# Substitutions in a nanobody directed at a Granulicatella DUF1659 protein

The target is a DUF1659 domain-containing protein from Granulicatella. Its modelled binding site combines a largely hydrophobic helical face with a strand and adjoining loops.

Target sequence: MAKVFQKSTLEVFHMDEERGKAKRIKSLPNLVETADEEAVKEIGDALKTLMKETVSYVTVVSHYRHTIG

Starting nanobody: EVQLVESGGGLVQPGGSLRLSCAASRFPLYLLDMYWVRQAPGKGLEWVSEIKADNGDTKYPDSVKGRFTISRDNAKNTLYLQMNSLRPEDTAVYYCAADVDSDSSPYNPGDLYRGQGTLVTVSS

Here is the predicted structure of the unmutated complex.
Amino acid sequence: MAKVFQKSTLEVFHMDEERGKAKRIKSLPNLVETADEEAVKEIGDALKTLMKETVSYVTVVSHYRHTIG
Amino acid sequence: EVQLVESGGGLVQPGGSLRLSCAASRFPLYLLDMYWVRQAPGKGLEWVSEIKADNGDTKYPDSVKGRFTISRDNAKNTLYLQMNSLRPEDTAVYYCAADVDSDSSPYNPGDLYRGQGTLVTVSS
């Protein structure tokens, strides 16, 4: 019995240093489960060149279903 | 640097077909809502197809529905537009475009990130 991958989302953040608050400026759906740390870094670096807003960091939010009972 | 490079344009007779390609570098296209937009001589940008990142759904305006098909090959990081039953009014520069910025909208095609385009001429 194993966990079942549901989805991953790559969320893009701009950090407002003066207010100490992060703003989510974009959400990219359906990141493949096999995206490792290097792949995520490359995606984030590319987004810094594509987006008009300053990209400070990205986060990966993954959902897994665990069967119980 | 991320680049979108369109190809496959050319001169074709009415009723003919063309397949456009858009190769992307340094960014996986599957993460973005992707579009084909076109600009006919003397006209503004017009959206002609959409493929959604979240579920792969496609949409087309009535002017091309049934004739155009958007698709992508994630392994090749390439977007395609199959154009069938071409008409003289389909003559335009065709652009591969992506919804990248937080404020961008498919209803304002000029706000999309796009390549340099490929010319399609439909003429006898």
């Amino acid at each position: 019995m194993a966990k079942v991958f549901q989805k991953s989302t790559l969320e893009v953040f701009h950090m407002d240093e003066e207010r100490g608050k992060a703003k989510r400026i974009k959400s990219l759906p359906n990141l493949v489960e096999t995206a490792d740390e290097e792949a995520v870094k490359e995606i984030g670096d590319a987004l810094k060149t594509l987006m008009k807003e300053t990209v400070s960091y990205v986060t990966v939010v993954s959902h897994y279903r665990h069967t119980i009972g | 640097e991320v680049q979108l490079v369109e190809s496959g344009g050319g001169l074709v007779q009415p009723g003919g077909s063309l397949r456009l390609s858009c190769a992307a570098s340094r960014f996986p296209l599957y993460l973005l809502d992707m579009y084909w937009v076109r600009q006919a001589p003397g006209k503004g940008l017009e959206w002609v197809s959409e493929i959604k990142a979240d579920n792969g759904d496609t949409k087309y305006p009535d002017s091309v529905k049934g004739r155009f098909t958007i698709s992508r090959d994630n392994a090749k990081n390439t977007l395609y537009l199959q154009m069938n039953s071409l008409r003289p009014e389909d003559t335009a520069v065709y652009y591969c475009a992506a919804d990248v910025d937080s404020d961008s909208s498919p209803y304002n095609p000029g706000d999309l990130y796009r390549g340099q385009g490929t010319l399609v001429t439909v003429s006898s």

Both chains are numbered sequentially, without an antibody scheme. Initially, the nanobody's CDR1 covers target Leu28, Leu31, Val32 and the helix from Ile43 to Leu50. CDR2 meets target Pro29 and Asn30, while CDR3 reaches Lys26, Leu50 and Lys52.

All structures and effects described here come from computation rather than experiment. Each design modifies, and is compared with, the baseline, meaning the best design so far.

## L31I, L32F and A53S

Together, L31I, L32F and A53S are predicted to stabilize the complex and become the baseline. Leu32 only grazes target Leu28, whereas the larger Phe32 packs against Leu28 and Leu47, plausibly filling hydrophobic space. Ile31 keeps its predecessor's partners, and Ser53 retains the backbone hydrogen bond to target Asn30 but leaves Pro29.

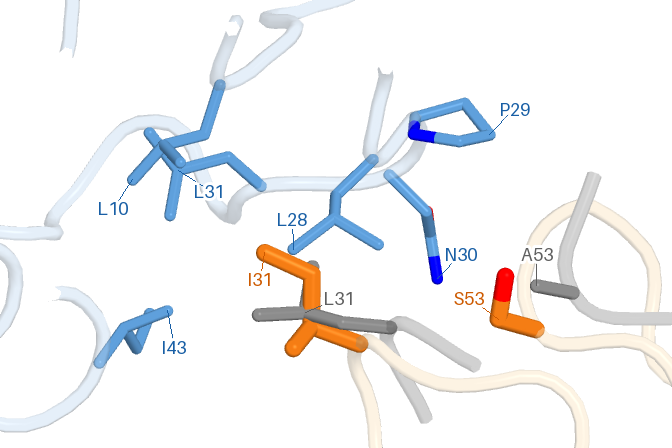
L31I and A53S near target Leu28, Asn30 and Ile43, with old side chains gray, new ones orange and target residues blue. Each close-up shows one of several predicted models, with close polar atoms joined by dashes; the discussion ignores those that don't recur across predictions.

## V100A

V100A is predicted to destabilize the complex and is discarded. Alanine still touches target Leu50, but probably buries it less fully than branched valine. New polar contacts nearby in CDR3 apparently do not compensate.

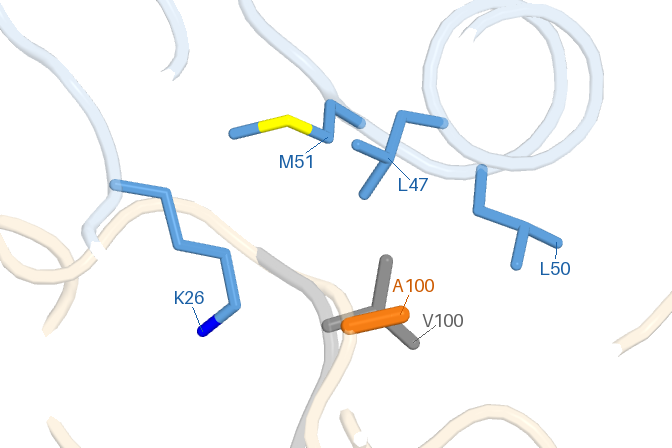
V100A beside target Leu50 and Met51.

## D103Y

D103Y leaves predicted stability essentially unchanged, so Asp103 stays. Aspartate skims target Lys52 and tyrosine skims Lys23 and Glu53, neither making substantial contact.

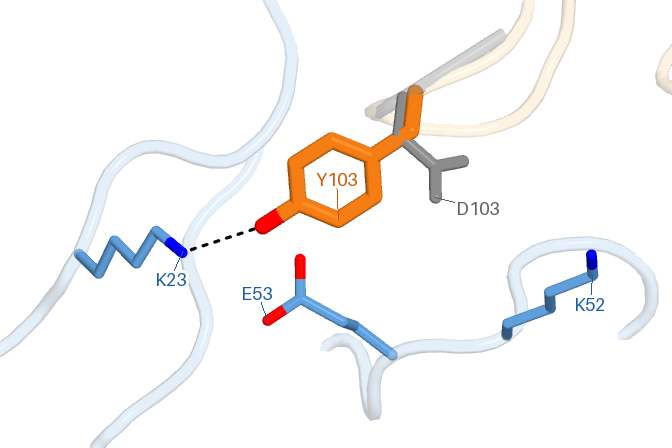
D103Y with target Lys23, Lys52 and Glu53.

## D54E, D99E, V100T and D101T

Combining D54E, D99E, V100T and D101T is predicted to destabilize the complex, and the baseline stands. Glu99 loses the salt bridge to target Lys26, while Thr101 gives up contacts with target Met51 and Lys52. Thr100 also brings a hydroxyl toward the target's nonpolar Leu50. Any of these could contribute.

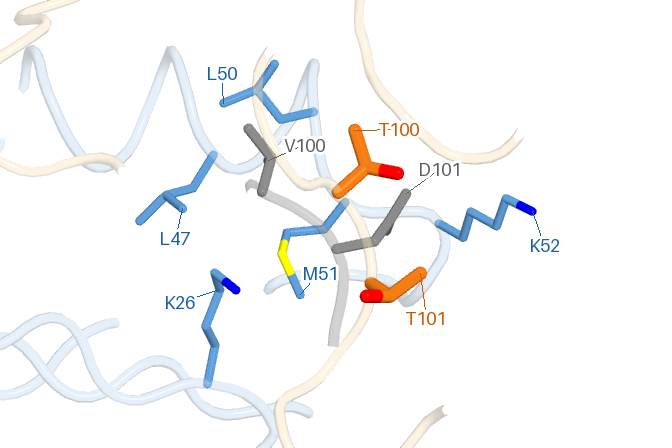
D101T and V100T near target Lys26, Leu50 and Lys52.

## D101Y, S102D and S104A

Destabilization is predicted for D101Y, S102D and S104A, which are dropped. Ser102 hydrogen-bonds to target Glu53, whereas Asp102 places a potentially repulsive charge beside it. Tyr101 trades hydrogen bonds with target Lys26 and Lys52 for one to the Leu50 backbone. Ala104 loses only a marginal contact.

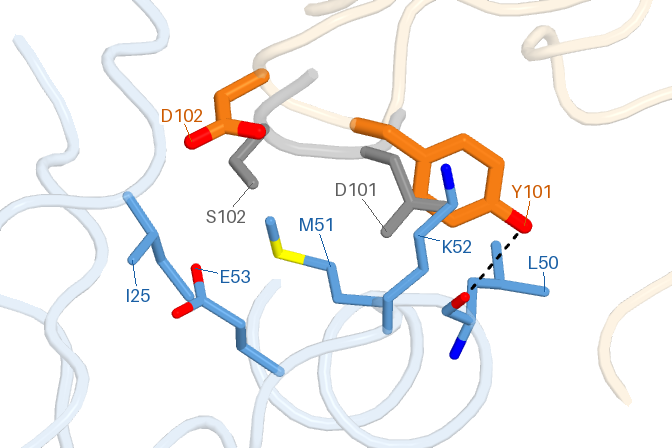
D101Y and S102D near target Leu50, Lys52 and Glu53.

## Y30L, V100E and D101M

Y30L, V100E and D101M are predicted to destabilize the complex strongly and are rejected. The original residues contact target Val32, Leu50 and Lys52, respectively, but the variant cannot be placed reliably. A carboxylate facing Leu50 is one possible cause.

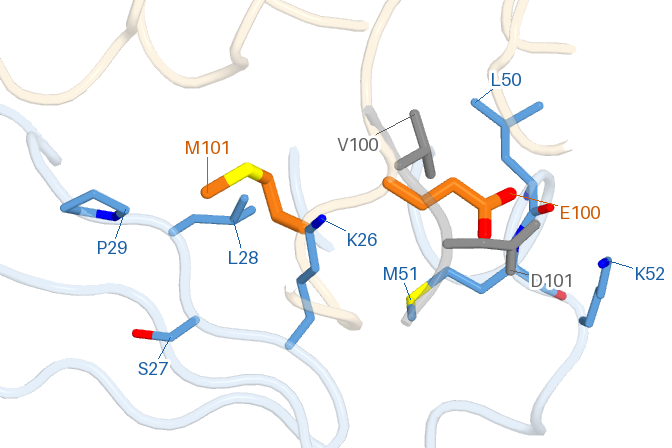
D101M and V100E, overlaid on the baseline pose, near target Lys26, Leu50 and Lys52.

## D54E

On its own, D54E is predicted to stabilize the complex and enters the baseline. Both acidic residues rest against target Pro29, so the contacts do not explain the gain. Its earlier appearance in an unfavorable combination shows how grouped substitutions can conceal a useful one.

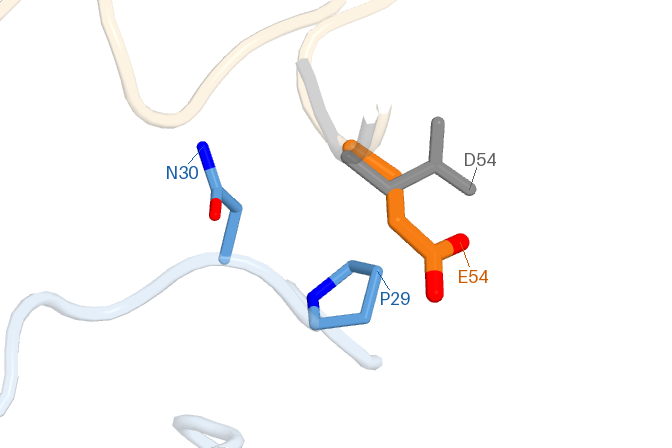
D54E beside target Pro29 and Asn30.

## R26Y, V100Y, D101K and S102G

The design carrying R26Y, V100Y, D101K and S102G is predicted to destabilize the complex markedly and is set aside. Lys101 loses target Met51 and Lys52, perhaps through repulsion between lysines, and Gly102 has no side chain to reach target Ile25 or Glu53. Tyr100 still meets target Leu50, while binder position 26 stays peripheral.

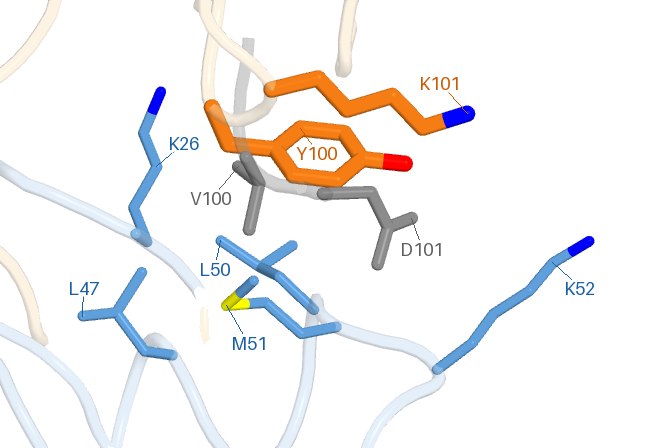
D101K and V100Y near target Lys26, Leu50 and Lys52.

## D101Y, S102E and D111S

D101Y, S102E and D111S are predicted to destabilize the complex and are not kept. Tyr101 loses the hydrogen bond to the target's Lys52 backbone. Glu102 gains a salt bridge with target Lys23, but lies near the like-charged Glu53, which may offset it. Binder position 111 remains out of steady contact.

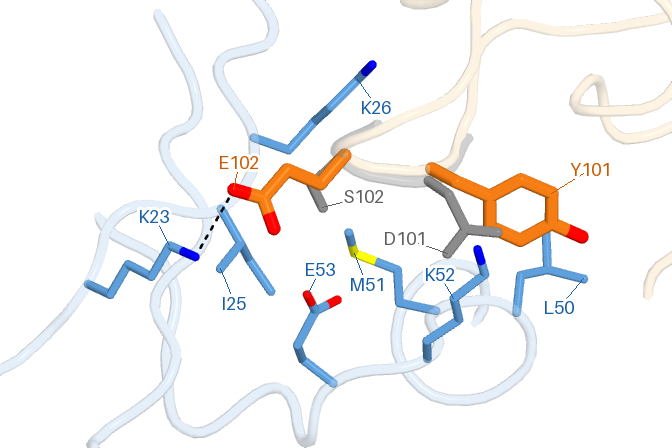
D101Y and S102E with target Lys23, Lys52 and Glu53.

## L29I

Little change in stability is predicted for L29I, and the baseline keeps leucine. Neither isomer steadily touches the target.

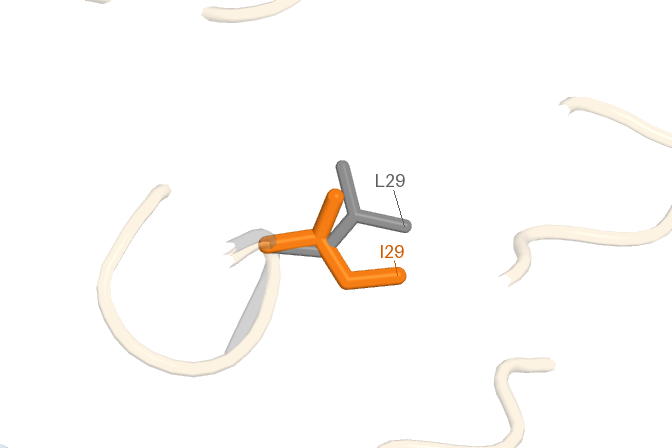
L29I, with no target residue close enough to draw.

## D99K and Y107D

The pair D99K and Y107D is predicted to be about neutral and is not adopted. Lys99 replaces a salt bridge to target Lys26 with a like charge, while residue 107 stays off the interface. Binder Val100 takes over Asp101's backbone hydrogen bond to target Lys26 and gains packing against Met51, which may compensate.

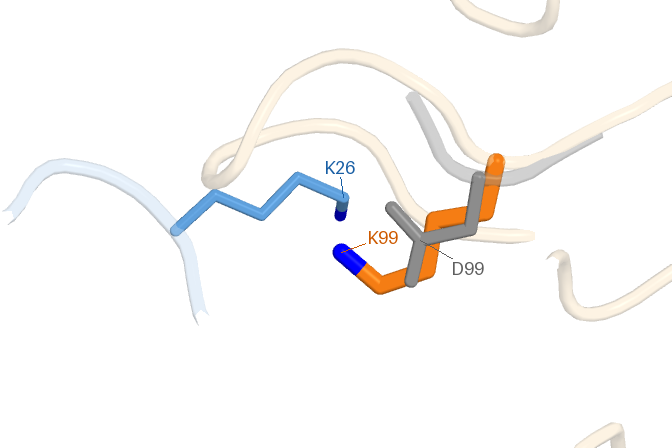
D99K beside target Lys26.

## L29I, D99K, S102E and D111A

L29I, D99K, S102E and D111A are jointly predicted to stabilize the complex, and all are carried forward. Glu102 exchanges serine's contacts with target Ile25 and Glu53 for a salt bridge to Lys26, which binder Lys99 now only brushes. The acidic partner thus moves along CDR3, possibly to a better position. Binder Val100 also gains contacts with target Lys26 and Met51, whereas Ile29 and Ala111 of the binder make no steady contact.

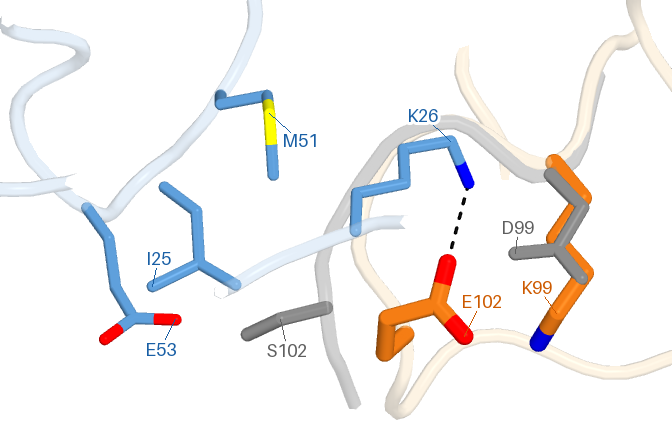
S102E and D99K near target Ile25, Lys26 and Glu53.

## S53A, K99P, V100I and D103L

Severe destabilization is predicted for S53A, K99P, V100I and D103L, leaving the baseline intact. No dependable arrangement of the complex emerges. Proline may distort the backbone through which binder Val100 bonds to target Lys26, and leucine cannot preserve the salt bridge that Asp103 now makes with target Lys52.

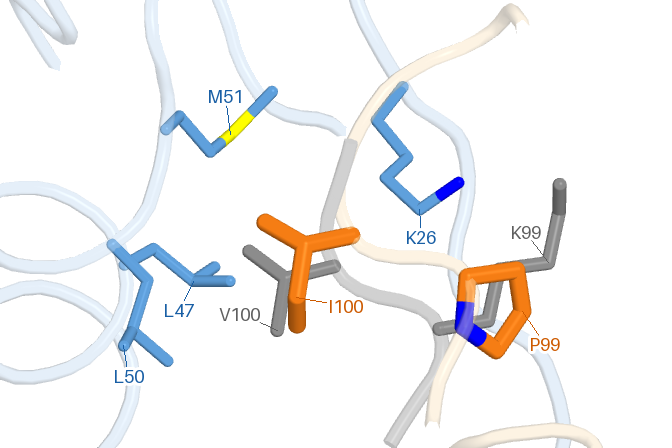
V100I and K99P near target Lys26, Leu50 and Met51.

## Y107D and L112F

Y107D with L112F is predicted to stabilize the complex, and both join the baseline. Neither position steadily contacts the target before or after, so the interface offers no explanation. An effect on CDR3 conformation is conceivable.

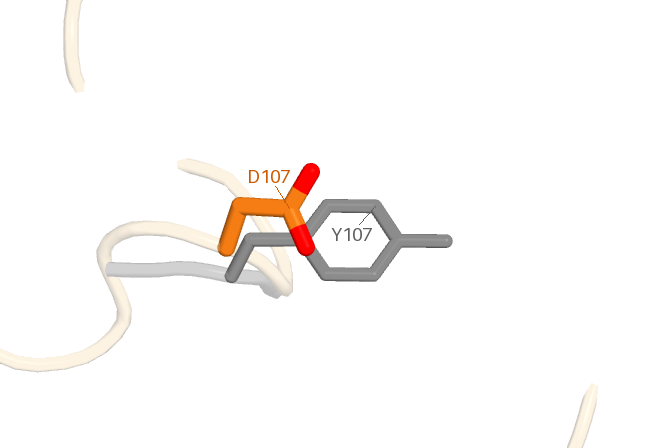
Y107D, with no target residue within drawing range.

## Y30K

Y30K alone is predicted to destabilize the complex greatly, so tyrosine is retained. Its ring lies against target Val32, a nonpolar contact that flexible, charged lysine probably replaces poorly. The variant's placement is too uncertain to assign new contacts.

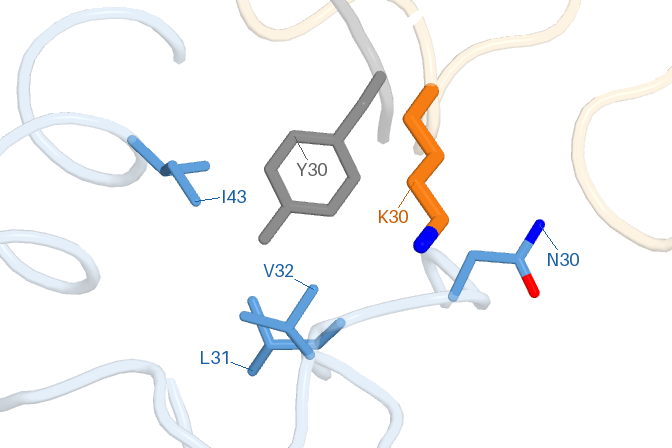
Y30K near target Leu31 and Val32.

## F32Y, E54K, D101E and E102K

F32Y, E54K, D101E and E102K are predicted to destabilize the complex sharply and are discarded. Without a reliable model of the variant, explanations are tentative. Lys102 reverses the charge paired with target Lys26, and Tyr32 adds a hydroxyl where phenylalanine meets target Leu28 and Leu47.

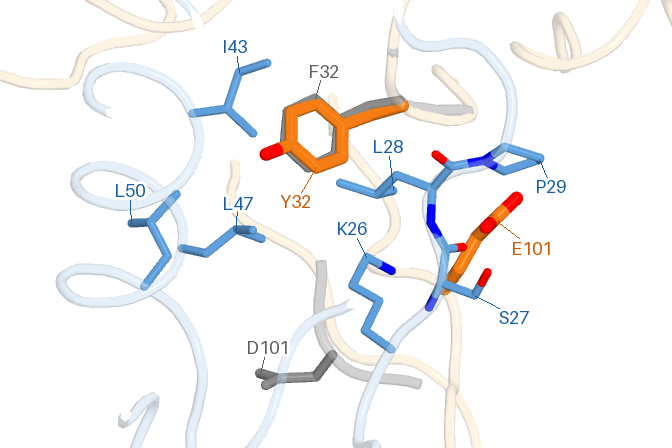
D101E and F32Y, superimposed on the baseline pose, near target Lys26, Leu28 and Leu47.

## I31M, E54N, K99H and D103E

A large destabilization is predicted for I31M, E54N, K99H and D103E, and none is kept. His99 loses the backbone hydrogen bond that Lys99 makes to target Lys26 in this baseline. Asn54 trades packing on target Pro29 for a backbone bond to Asn30. Binder Met31 and Glu103 preserve most earlier interactions, so the contacts only partly explain the size of the effect.

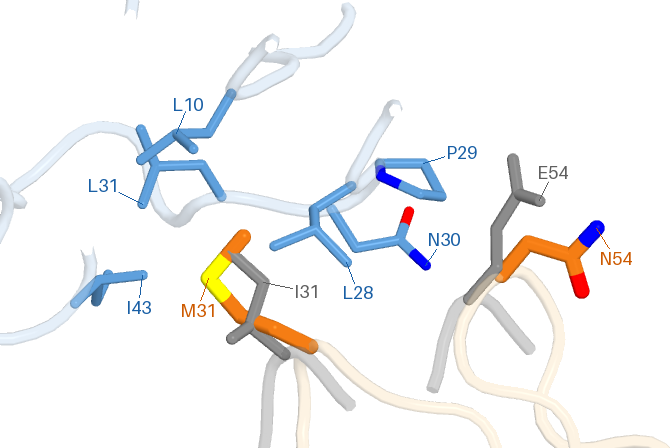
I31M and E54N near target Leu28, Pro29 and Asn30.

## D101N and Y113R

D101N with Y113R is predicted to destabilize the complex strongly and is rejected. Asn101 keeps its hydrogen bond to the target's Lys52 backbone, but loses the negative charge and contact with Met51. Arg113 replaces an aromatic ring with a charged side chain against target Leu50, which also loses contact with binder Val2. Either substitution could be responsible.

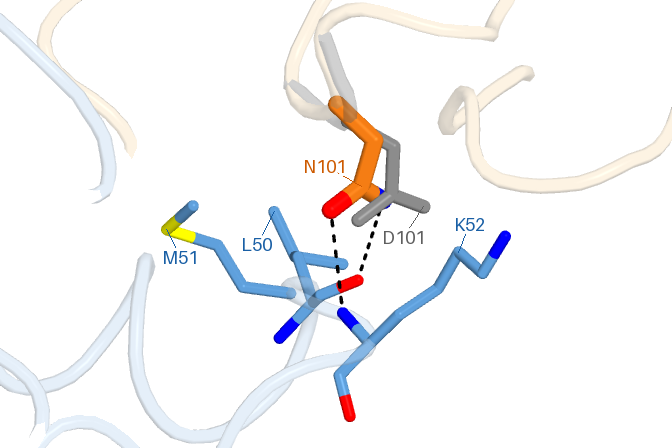
D101N beside target Leu50, Met51 and Lys52.

## The resulting design and the target's preferences

The best design carries L29I, L31I, L32F, A53S, D54E, D99K, S102E, Y107D, D111A and L112F. Its complex is confidently modelled and predicted to be far more stable than the starting one.

Final nanobody: EVQLVESGGGLVQPGGSLRLSCAASRFPIYIFDMYWVRQAPGKGLEWVSEIKSENGDTKYPDSVKGRFTISRDNAKNTLYLQMNSLRPEDTAVYYCAAKVDEDSSPDNPGAFYRGQGTLVTVSS

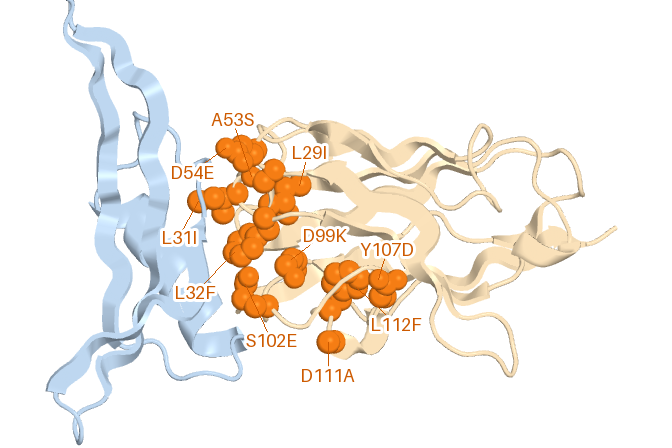
The final complex, with the target pale blue, the binder pale orange and substituted side chains as orange spheres.

The predictions favor a nonpolar core. Binder Ile31 and Phe32 cover target Leu28, Ile43 and Leu47, while binder Val2, Phe27, Val100 and Tyr113 surround target Leu50. Single substitutions support tyrosine over lysine at binder position 30, valine over alanine at 100, and glutamate over aspartate at 54.

Around this core, the models favor backbone hydrogen bonds to target Lys26 and Asn30, with acidic binder residues at 102 and 103 pairing with target Lys26 and Lys52. Binder Asp101 appears worth preserving, since every design replacing it is predicted to be less stable, although none changes it alone. On similarly combined evidence, the predictions disfavor charged side chains against target Leu50, and lysine at 101 or 102 or proline at 99 in the binder.